Biochemist: The target is the reactive intermediate/imine deaminase from a Candidatus Saccharibacteria bacterium.

Target sequence: MTTQTFGPYSPIRQAGNTYYISGQVGVDPETKQAPADIASQTKQVMRNMQTVLAEAGLQLSDVVKVGIMLRDMADFTIVNETYQTYFEPPRPARSTVAVRELPRVGGENPILVEIEAIAHKSDAGGAQ

Starting binder: DNDEKLLKALKKFQKELKAYMKKLSEKTYAKAKAATQELAEVIKEVFGFENINQAYFVIAQASTIWTENGLTAEELKEVVKEKAQEELNQ

Computed backbone of the complex, before any changes:
């Protein structure tokens, strides 16, 4: 099984041309561990996001909105340094919040960041 | 004075964030986060913010300008003052 979940939900749901991607965390699906630092976790989040998107024939460039959940607002600037390398302008619309706690699924390390997304696949992409 | 406090914290912030981005590790992350937290506390004190998250928001905006334009600590200080004043006006 290549797509990981941690509870009773789908990794991705399609509604028309819009796709809703569940919050991804920086857990390596092979080792079941999250890295200790937020930039490494963000990279793993993006790899996991790309895996989920690819199962629907989508890419990061199809993402139009993200929600970022942080354990600590002190990480806001730091996460941006890595996050911005995954999206070319115009970047997705974005909400960023700090939350009291994220799921304890990272093995030895706490989850520092979780990212959810909405993607859109244009009907005209192949013809126009 | 407030300018000296800001400049000192900004120099440390720029140094530690650059070091972390060059070598991703738990140690460099901890230093970058500590420098960011120290800067936020200085900004909160200097500008009289009630909520530390106002300072983190100012830092995020200023840091984006810094990384896009390659600002010195002195130039970044002026950007921080501008963004902090905008935050006070809200």
């Amino acid at each position: 099984m290549t797509t990981q979940t941690f509870g009773p939900y789908s990794p991705i749901r399609q509604a028309g041309n819009t796709y809703y991607i569940s919050g991804q965390v920086g857990v390596d699906p092979e080792t079941k561990q999250a890295p200790a630092d937020i930039a490494s976790q963000t990279k793993q989040v993006m790899r996991n996001m790309q895996t989920v998107l690819a199962e629907a024939g989508l890419q990061l460039s199809d993402v139009v909105k993200v929600g970022i959940m942080l354990r600590d607002m002190a990480d806001f600037t730091i996460v941006n340094e890595t996050y911005q390398t995954y999206f070319e302008p115009p970047r997705p619309a974005r909400s960023t919040v700090a939350v009291r706690e994220l799921p304890r699924v990272g093995g030895e390390n706490p989850i520092l960041v979780e990212i959810e997304a909405i993607a859109h696949k244009s009907d005209a992409g192949g013809a126009q | 004075d407030n300018d000296e406090k800001l400049l000192k914290a900004l120099k440390k912030f720029q140094k530690e964030l650059k070091a972390y981005m060059k070598k991703l590790s738990e140690k460099t992350y901890a230093k970058a986060k500590a420098a960011t937290q120290e800067l936020a506390e200085v900004i909160k004190e200097v500008f009289g913010f009630e909520n530390i998250n106002q300072a983190y928001f100012v830092i995020a905006q200023a840091s984006t300008i810094w990384t896009e334009n390659g600002l010195t600590a002195e130039e970044l200080k002026e950007v921080v003052k501008e963004k902090a004043q905008e935050e006070l006006n809200q």

Structural biologist: All structures and binding effects here are computed predictions, not experimental measurements.

Biochemist: The first round makes the binder replacements L24K and T36V. What happens?

Structural biologist: The pair scores below the starting design, which stays the running best. In a binder loop, Leu24 rests against the target's Ala39 and Lys43; lysine keeps Ala39 but trades Lys43 for Glu81. Val36 in helix 2 meets target Ala74, which threonine only grazes. However, binder Tyr20 loses its hydrogen bond and packing with target Asp37, which may outweigh that gain.

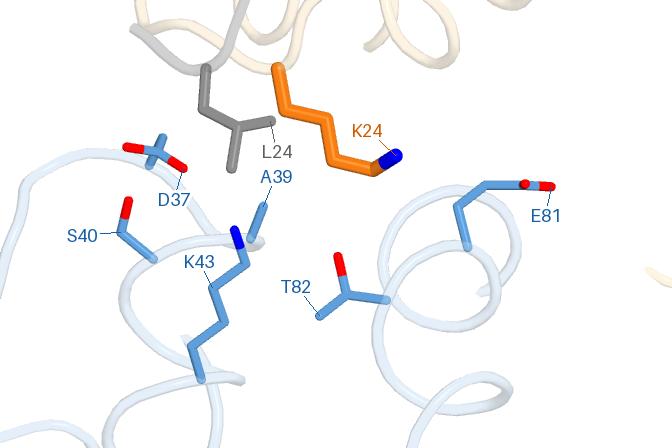
L24K is shown near target Ala39, Lys43 and Glu81, with the old side chain gray, the new one orange and target residues blue. Only one of the repeated predictions is pictured each time, with dashes for its possible hydrogen bonds; the discussion ignores those that don't recur across predictions.

Biochemist: What about T36I with S63V?

Structural biologist: This scores above the start and becomes the running best. Both original side chains hardly reach the target. Now binder Ile36 packs against target Ile78, and Val63, in helix 3, against target Thr77 and Glu81. Neighboring contacts shift too, with binder Leu17 moving from target Glu81 to Ile78. Better nonpolar coverage probably helps, though neither replacement can take sole credit.

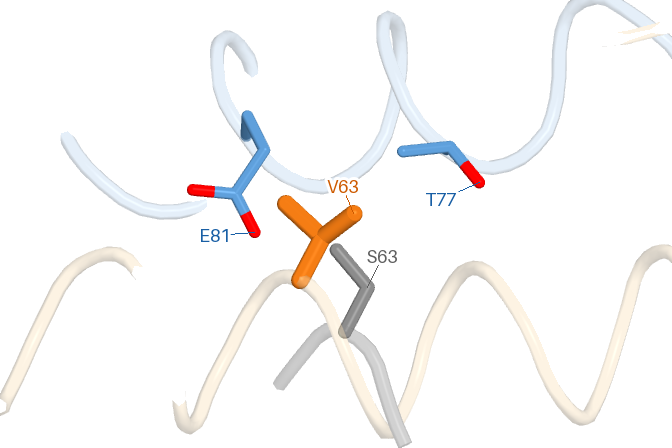
S63V is shown with target Thr77 and Glu81.

Biochemist: And D1S with M21F?

Structural biologist: Together they are predicted to be advantageous, and both carry forward. Binder position 1 has no stable target contact either way. In helix 1, Met21 by now has none either, whereas Phe21 lies against target Ile78 and Glu81. The ring plausibly extends the cover over Ile78, although its effect is not isolated.

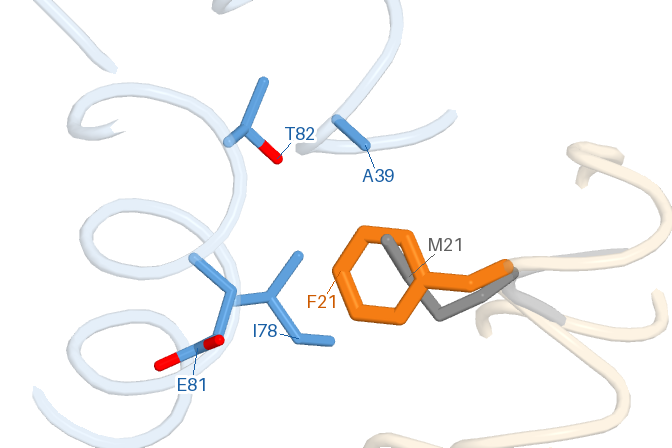
M21F appears beside target Ile78 and Glu81.

Biochemist: How do Y20W and L24K fare?

Structural biologist: They score far below the running best. Binder Tyr20, in helix 1, packs against target Asp37, Ala39 and Ile78 and hydrogen-bonds to Asp37 and the Ala39 backbone. Binder Leu24 also touches that alanine. The variant cannot be placed reliably on the target. Since Lys24 allows a placement in the first round, I suspect the bulky tryptophan, which lacks tyrosine's hydroxyl.

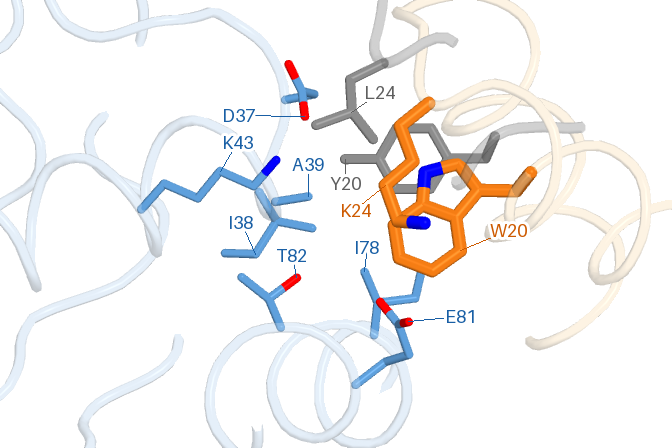
Y20W and L24K are shown with target Asp37, Ala39, Lys43 and Ile78.

Biochemist: What do L10V and E26K do?

Structural biologist: They are predicted to be tolerated, scoring about level with the running best, and are not kept. Binder position 10 makes no lasting target contact with either side chain. Position 26, in helix 2, touches target Ala36 as glutamate or lysine, suggesting that charge matters little there.

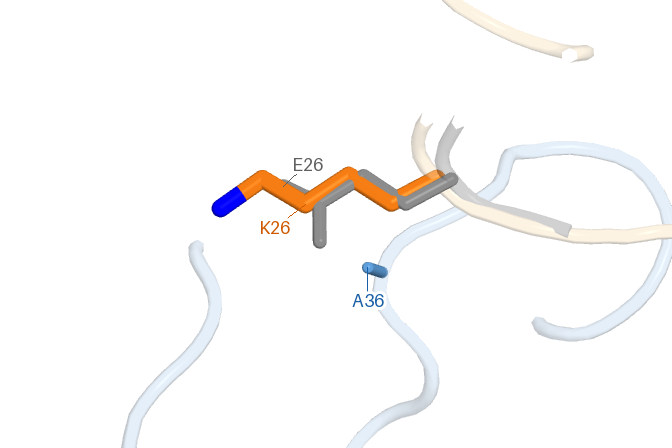
E26K is drawn next to target Ala36.

Biochemist: Suppose Y20W comes with E26F.

Structural biologist: That design is far inferior by the score. No trustworthy binding arrangement emerges to replace binder Tyr20's hydrogen bonds or Glu26's contact with target Ala36. Tryptophan is common to this round and the fourth, which strengthens the suspicion against it without clearing Phe26.

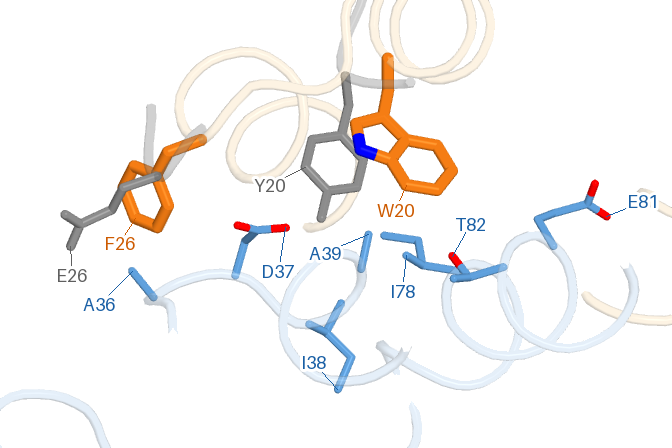
Y20W and E26F appear with target Ala36, Asp37, Ala39 and Ile78.

Biochemist: What comes of F21Y and Q37P?

Structural biologist: The combination is predicted to be severely damaging. In the running best, Phe21 covers target Ile78 and Glu81, and Gln37 touches target Ala74; the variant's position is uncertain. Proline lacks the backbone NH needed for helical hydrogen bonding, so it may distort the binder's second helix.

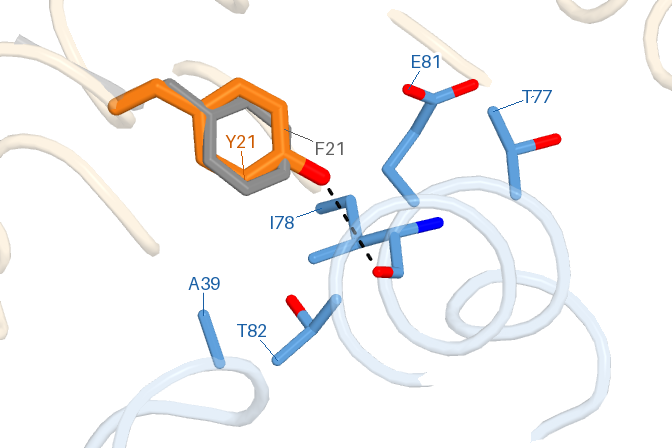
F21Y is shown near target Ile78, Glu81 and Thr82.

Biochemist: And L17D together with Y29I?

Structural biologist: They score far below the running best, with no dependable model of the complex. Binder Tyr29, in helix 2, normally contacts target Asp37, Ile38, Asp75 and Leu112 and hydrogen-bonds to Asp75. Isoleucine has neither its reach nor its hydroxyl. Meanwhile, aspartate puts a charge where binder Leu17 meets the nonpolar target Ile78. Either could be responsible.

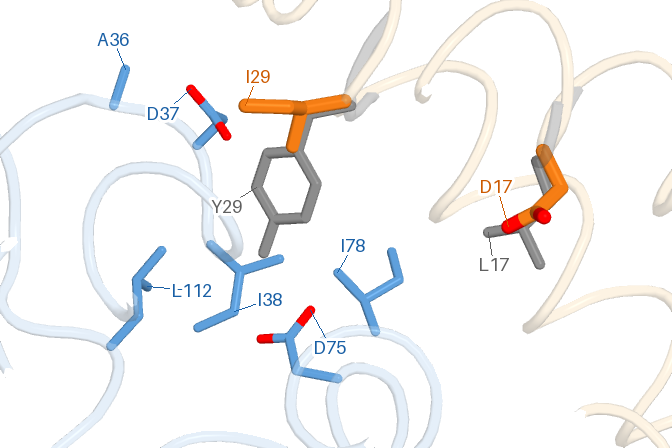
Y29I and L17D are laid onto the earlier design's pose, beside target Asp37, Ile38, Asp75, Ile78 and Leu112.

Biochemist: How about L24R and K33R?

Structural biologist: By the score, this is greatly inferior. Binder Lys33, in helix 2, forms salt bridges with target Asp72 and Asp75, and arginine preserves both. Arg24, however, exchanges leucine's contact with target Ala39 for a positive charge near target Lys43. Repulsion there seems the likelier cause.

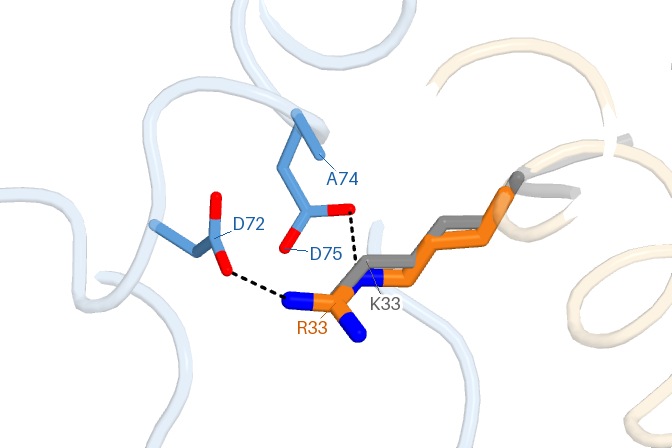
K33R is drawn with target Asp72, Ala74 and Asp75.

Biochemist: What is the result for Q37A and N53Y?

Structural biologist: They are predicted to be strongly damaging. Shortening binder Gln37 removes its contact with target Ala74, while position 53, in helix 3, touches target Met73 as either asparagine or tyrosine. These contacts do not explain so large a drop.

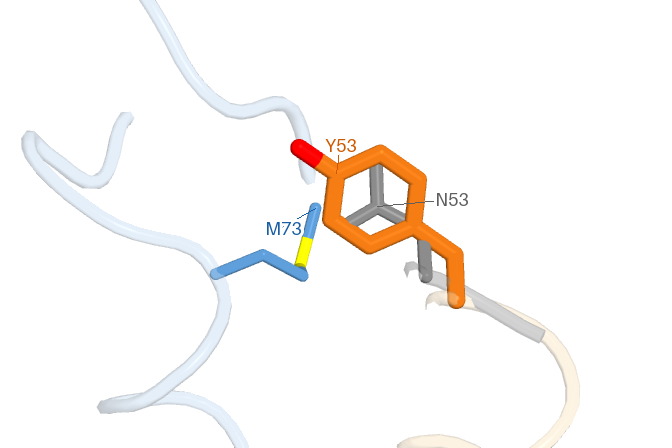
N53Y appears beside target Met73.

Biochemist: Where do Y20F and I36Q land?

Structural biologist: They score far below the running best. Binder Phe20 retains the ring's packing against target Asp37, Ala39 and Ile78, but the hydrogen bonds disappear. Binder Gln36 gives up isoleucine's contact with target Ile78 and hydrogen-bonds to the Ala74 backbone, while binder Lys33 and Gln37 lose their packing on that alanine. Both the missing hydroxyl and the reduced nonpolar cover could contribute.

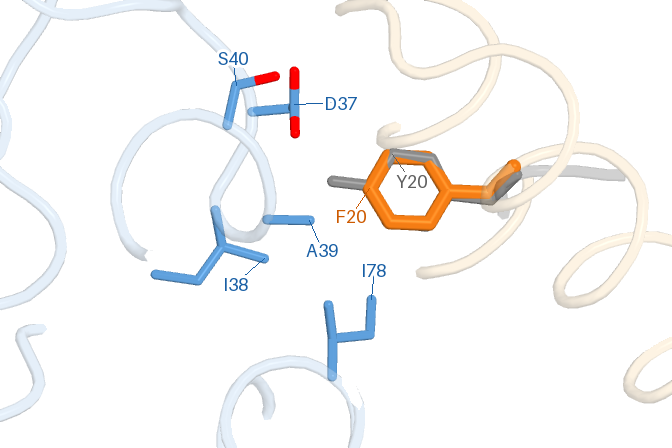
Y20F is shown with target Asp37, Ala39 and Ile78.

Biochemist: What about F21M with K33F?

Structural biologist: The pair is far inferior by the score, and its placement on the target is unreliable. It removes the binder ring lying on target Ile78 and Glu81, along with the charge that pairs with target Asp72 and Asp75. Earlier designs do form a modelled interface with Met21, so losing the salt bridges is probably the larger problem.

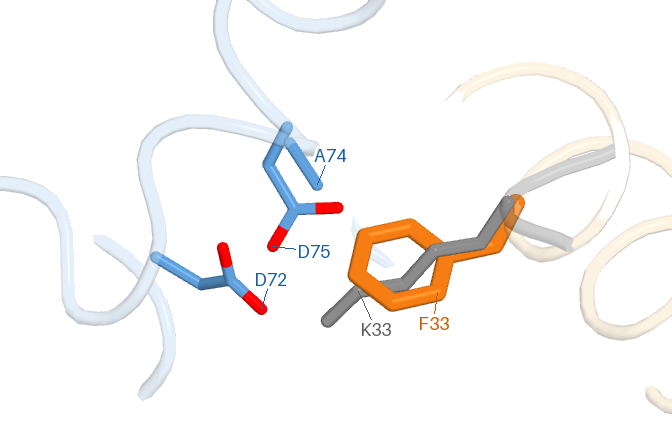
K33F is overlaid on the earlier design's pose, with target Asp72, Ala74 and Asp75.

Biochemist: And I43V with E68Q?

Structural biologist: These score about the same as the running best, which stays unchanged. Neither binder position, in helices 2 and 3 respectively, holds a steady target contact before or after, consistent with conservative replacements having little effect.

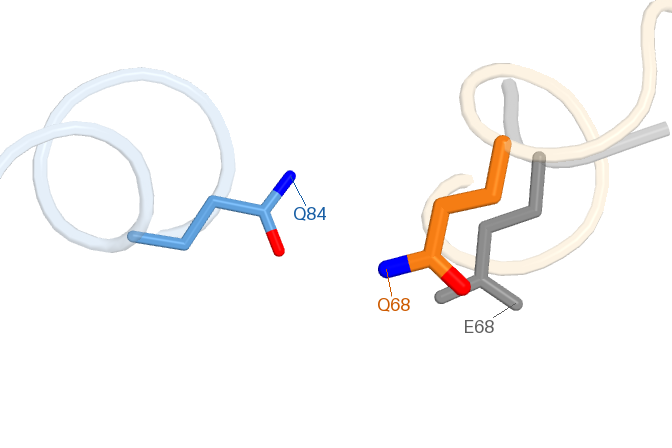
E68Q is drawn with target Gln84.

Biochemist: How does the design respond to Y56E and I59L?

Structural biologist: The prediction is that they are highly damaging. In binder helix 3, Tyr56 lies across target Met73 and Ala74, whereas glutamate only brushes Met73, and binder Asn53 loses that methionine too. Leu59 gives up isoleucine's faint contact with target Thr77. A carboxylate is probably a poor substitute for a ring over this nonpolar patch.

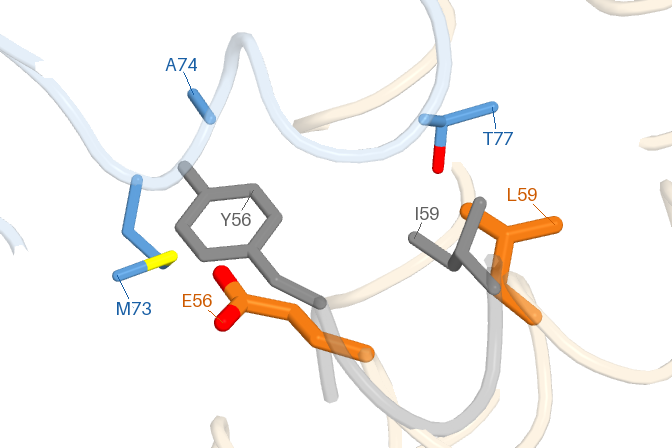
Y56E and I59L appear with target Met73, Ala74 and Thr77.

Biochemist: What if F21Y is paired with A32Q?

Structural biologist: That scores below the running best. Binder Tyr21 only skims target Ile78 and Glu81, where phenylalanine packs. In helix 2, Gln32 rests on that isoleucine, which alanine scarcely reaches, but binder Ile36 loses it. More polar groups may be displacing better-suited nonpolar ones. Since Tyr21 permits a modelled complex here, proline looks more responsible for the seventh round's result.

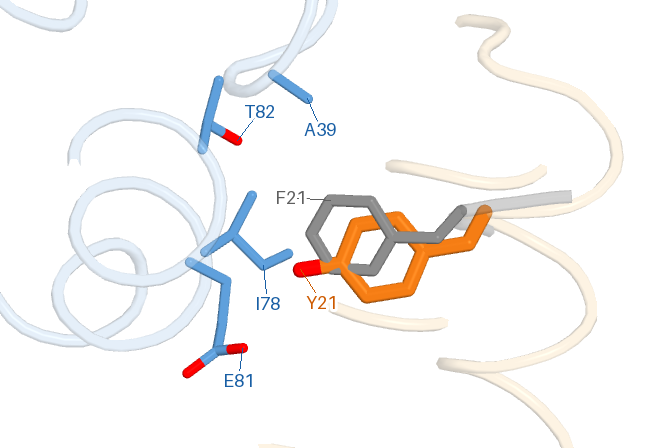
F21Y is shown among target Ala39, Ile78, Glu81 and Thr82.

Biochemist: What do Y56M and T64V give?

Structural biologist: They give a design that is inferior by the score. Binder Met56 keeps tyrosine's contact with target Ala74 but loses Met73. Position 64, also in helix 3, just grazes target Glu81 either way. As with Y56E, the result suggests that a broad ring spans this patch better.

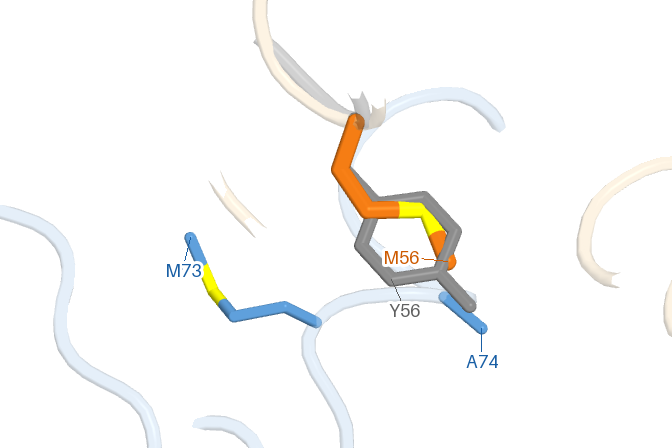
Y56M is drawn beside target Met73 and Ala74.

Biochemist: And Y20L with Y29R?

Structural biologist: These are predicted to be severely damaging, and no convincing bound arrangement appears. The binder loses both tyrosines that combine ring packing with hydrogen bonds to target Asp37 and Asp75. Arginine could in principle pair with an aspartate, but apparently cannot make up for the combined loss.

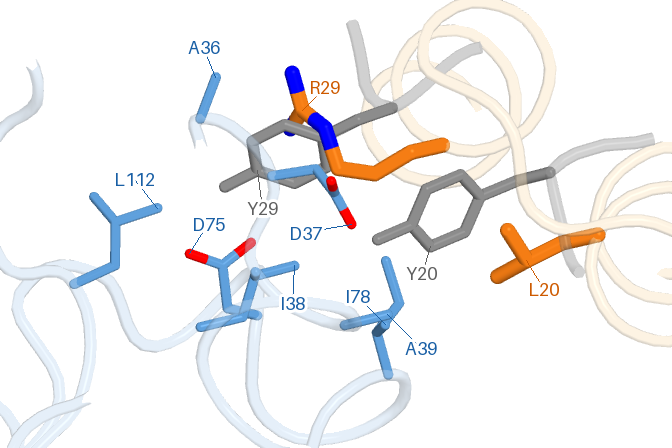
Y29R and Y20L appear with target Asp37, Ile38, Ala39, Asp75, Ile78 and Leu112.

Biochemist: Which design is best overall?

Structural biologist: The one carrying D1S, M21F, T36I and S63V. It scores above the start, and its interface is predicted with confidence.

Final binder: SNDEKLLKALKKFQKELKAYFKKLSEKTYAKAKAAIQELAEVIKEVFGFENINQAYFVIAQAVTIWTENGLTAEELKEVVKEKAQEELNQ

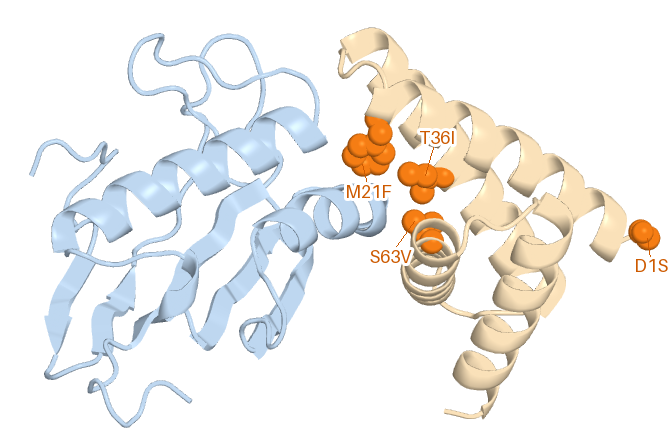
The whole final complex shows the target in pale blue and the binder in pale orange, with side chains that differ from the start as orange spheres.

Biochemist: What does this target want from a binder?

Structural biologist: The predictions favor nonpolar cover around target Ile78, supplied by binder Leu17, Phe21 and Ile36, with Val63 against target Thr77 and Glu81. They also favor tyrosines at binder positions 20 and 29, which pack while hydrogen-bonding to target Asp37 and Asp75, and a positive side chain at 33 for target Asp72 and Asp75. The target's Met73 and Ala74 suit the binder's Tyr56 ring, flanked by Asn53 and Gln37.

They argue against positive charge at binder position 24, near target Lys43, as well as proline in helix 2, polar substitutes for the nonpolar residues around target Ile78, and replacing any of those three tyrosines. Because the replacements come in pairs, each single-position preference remains an inference.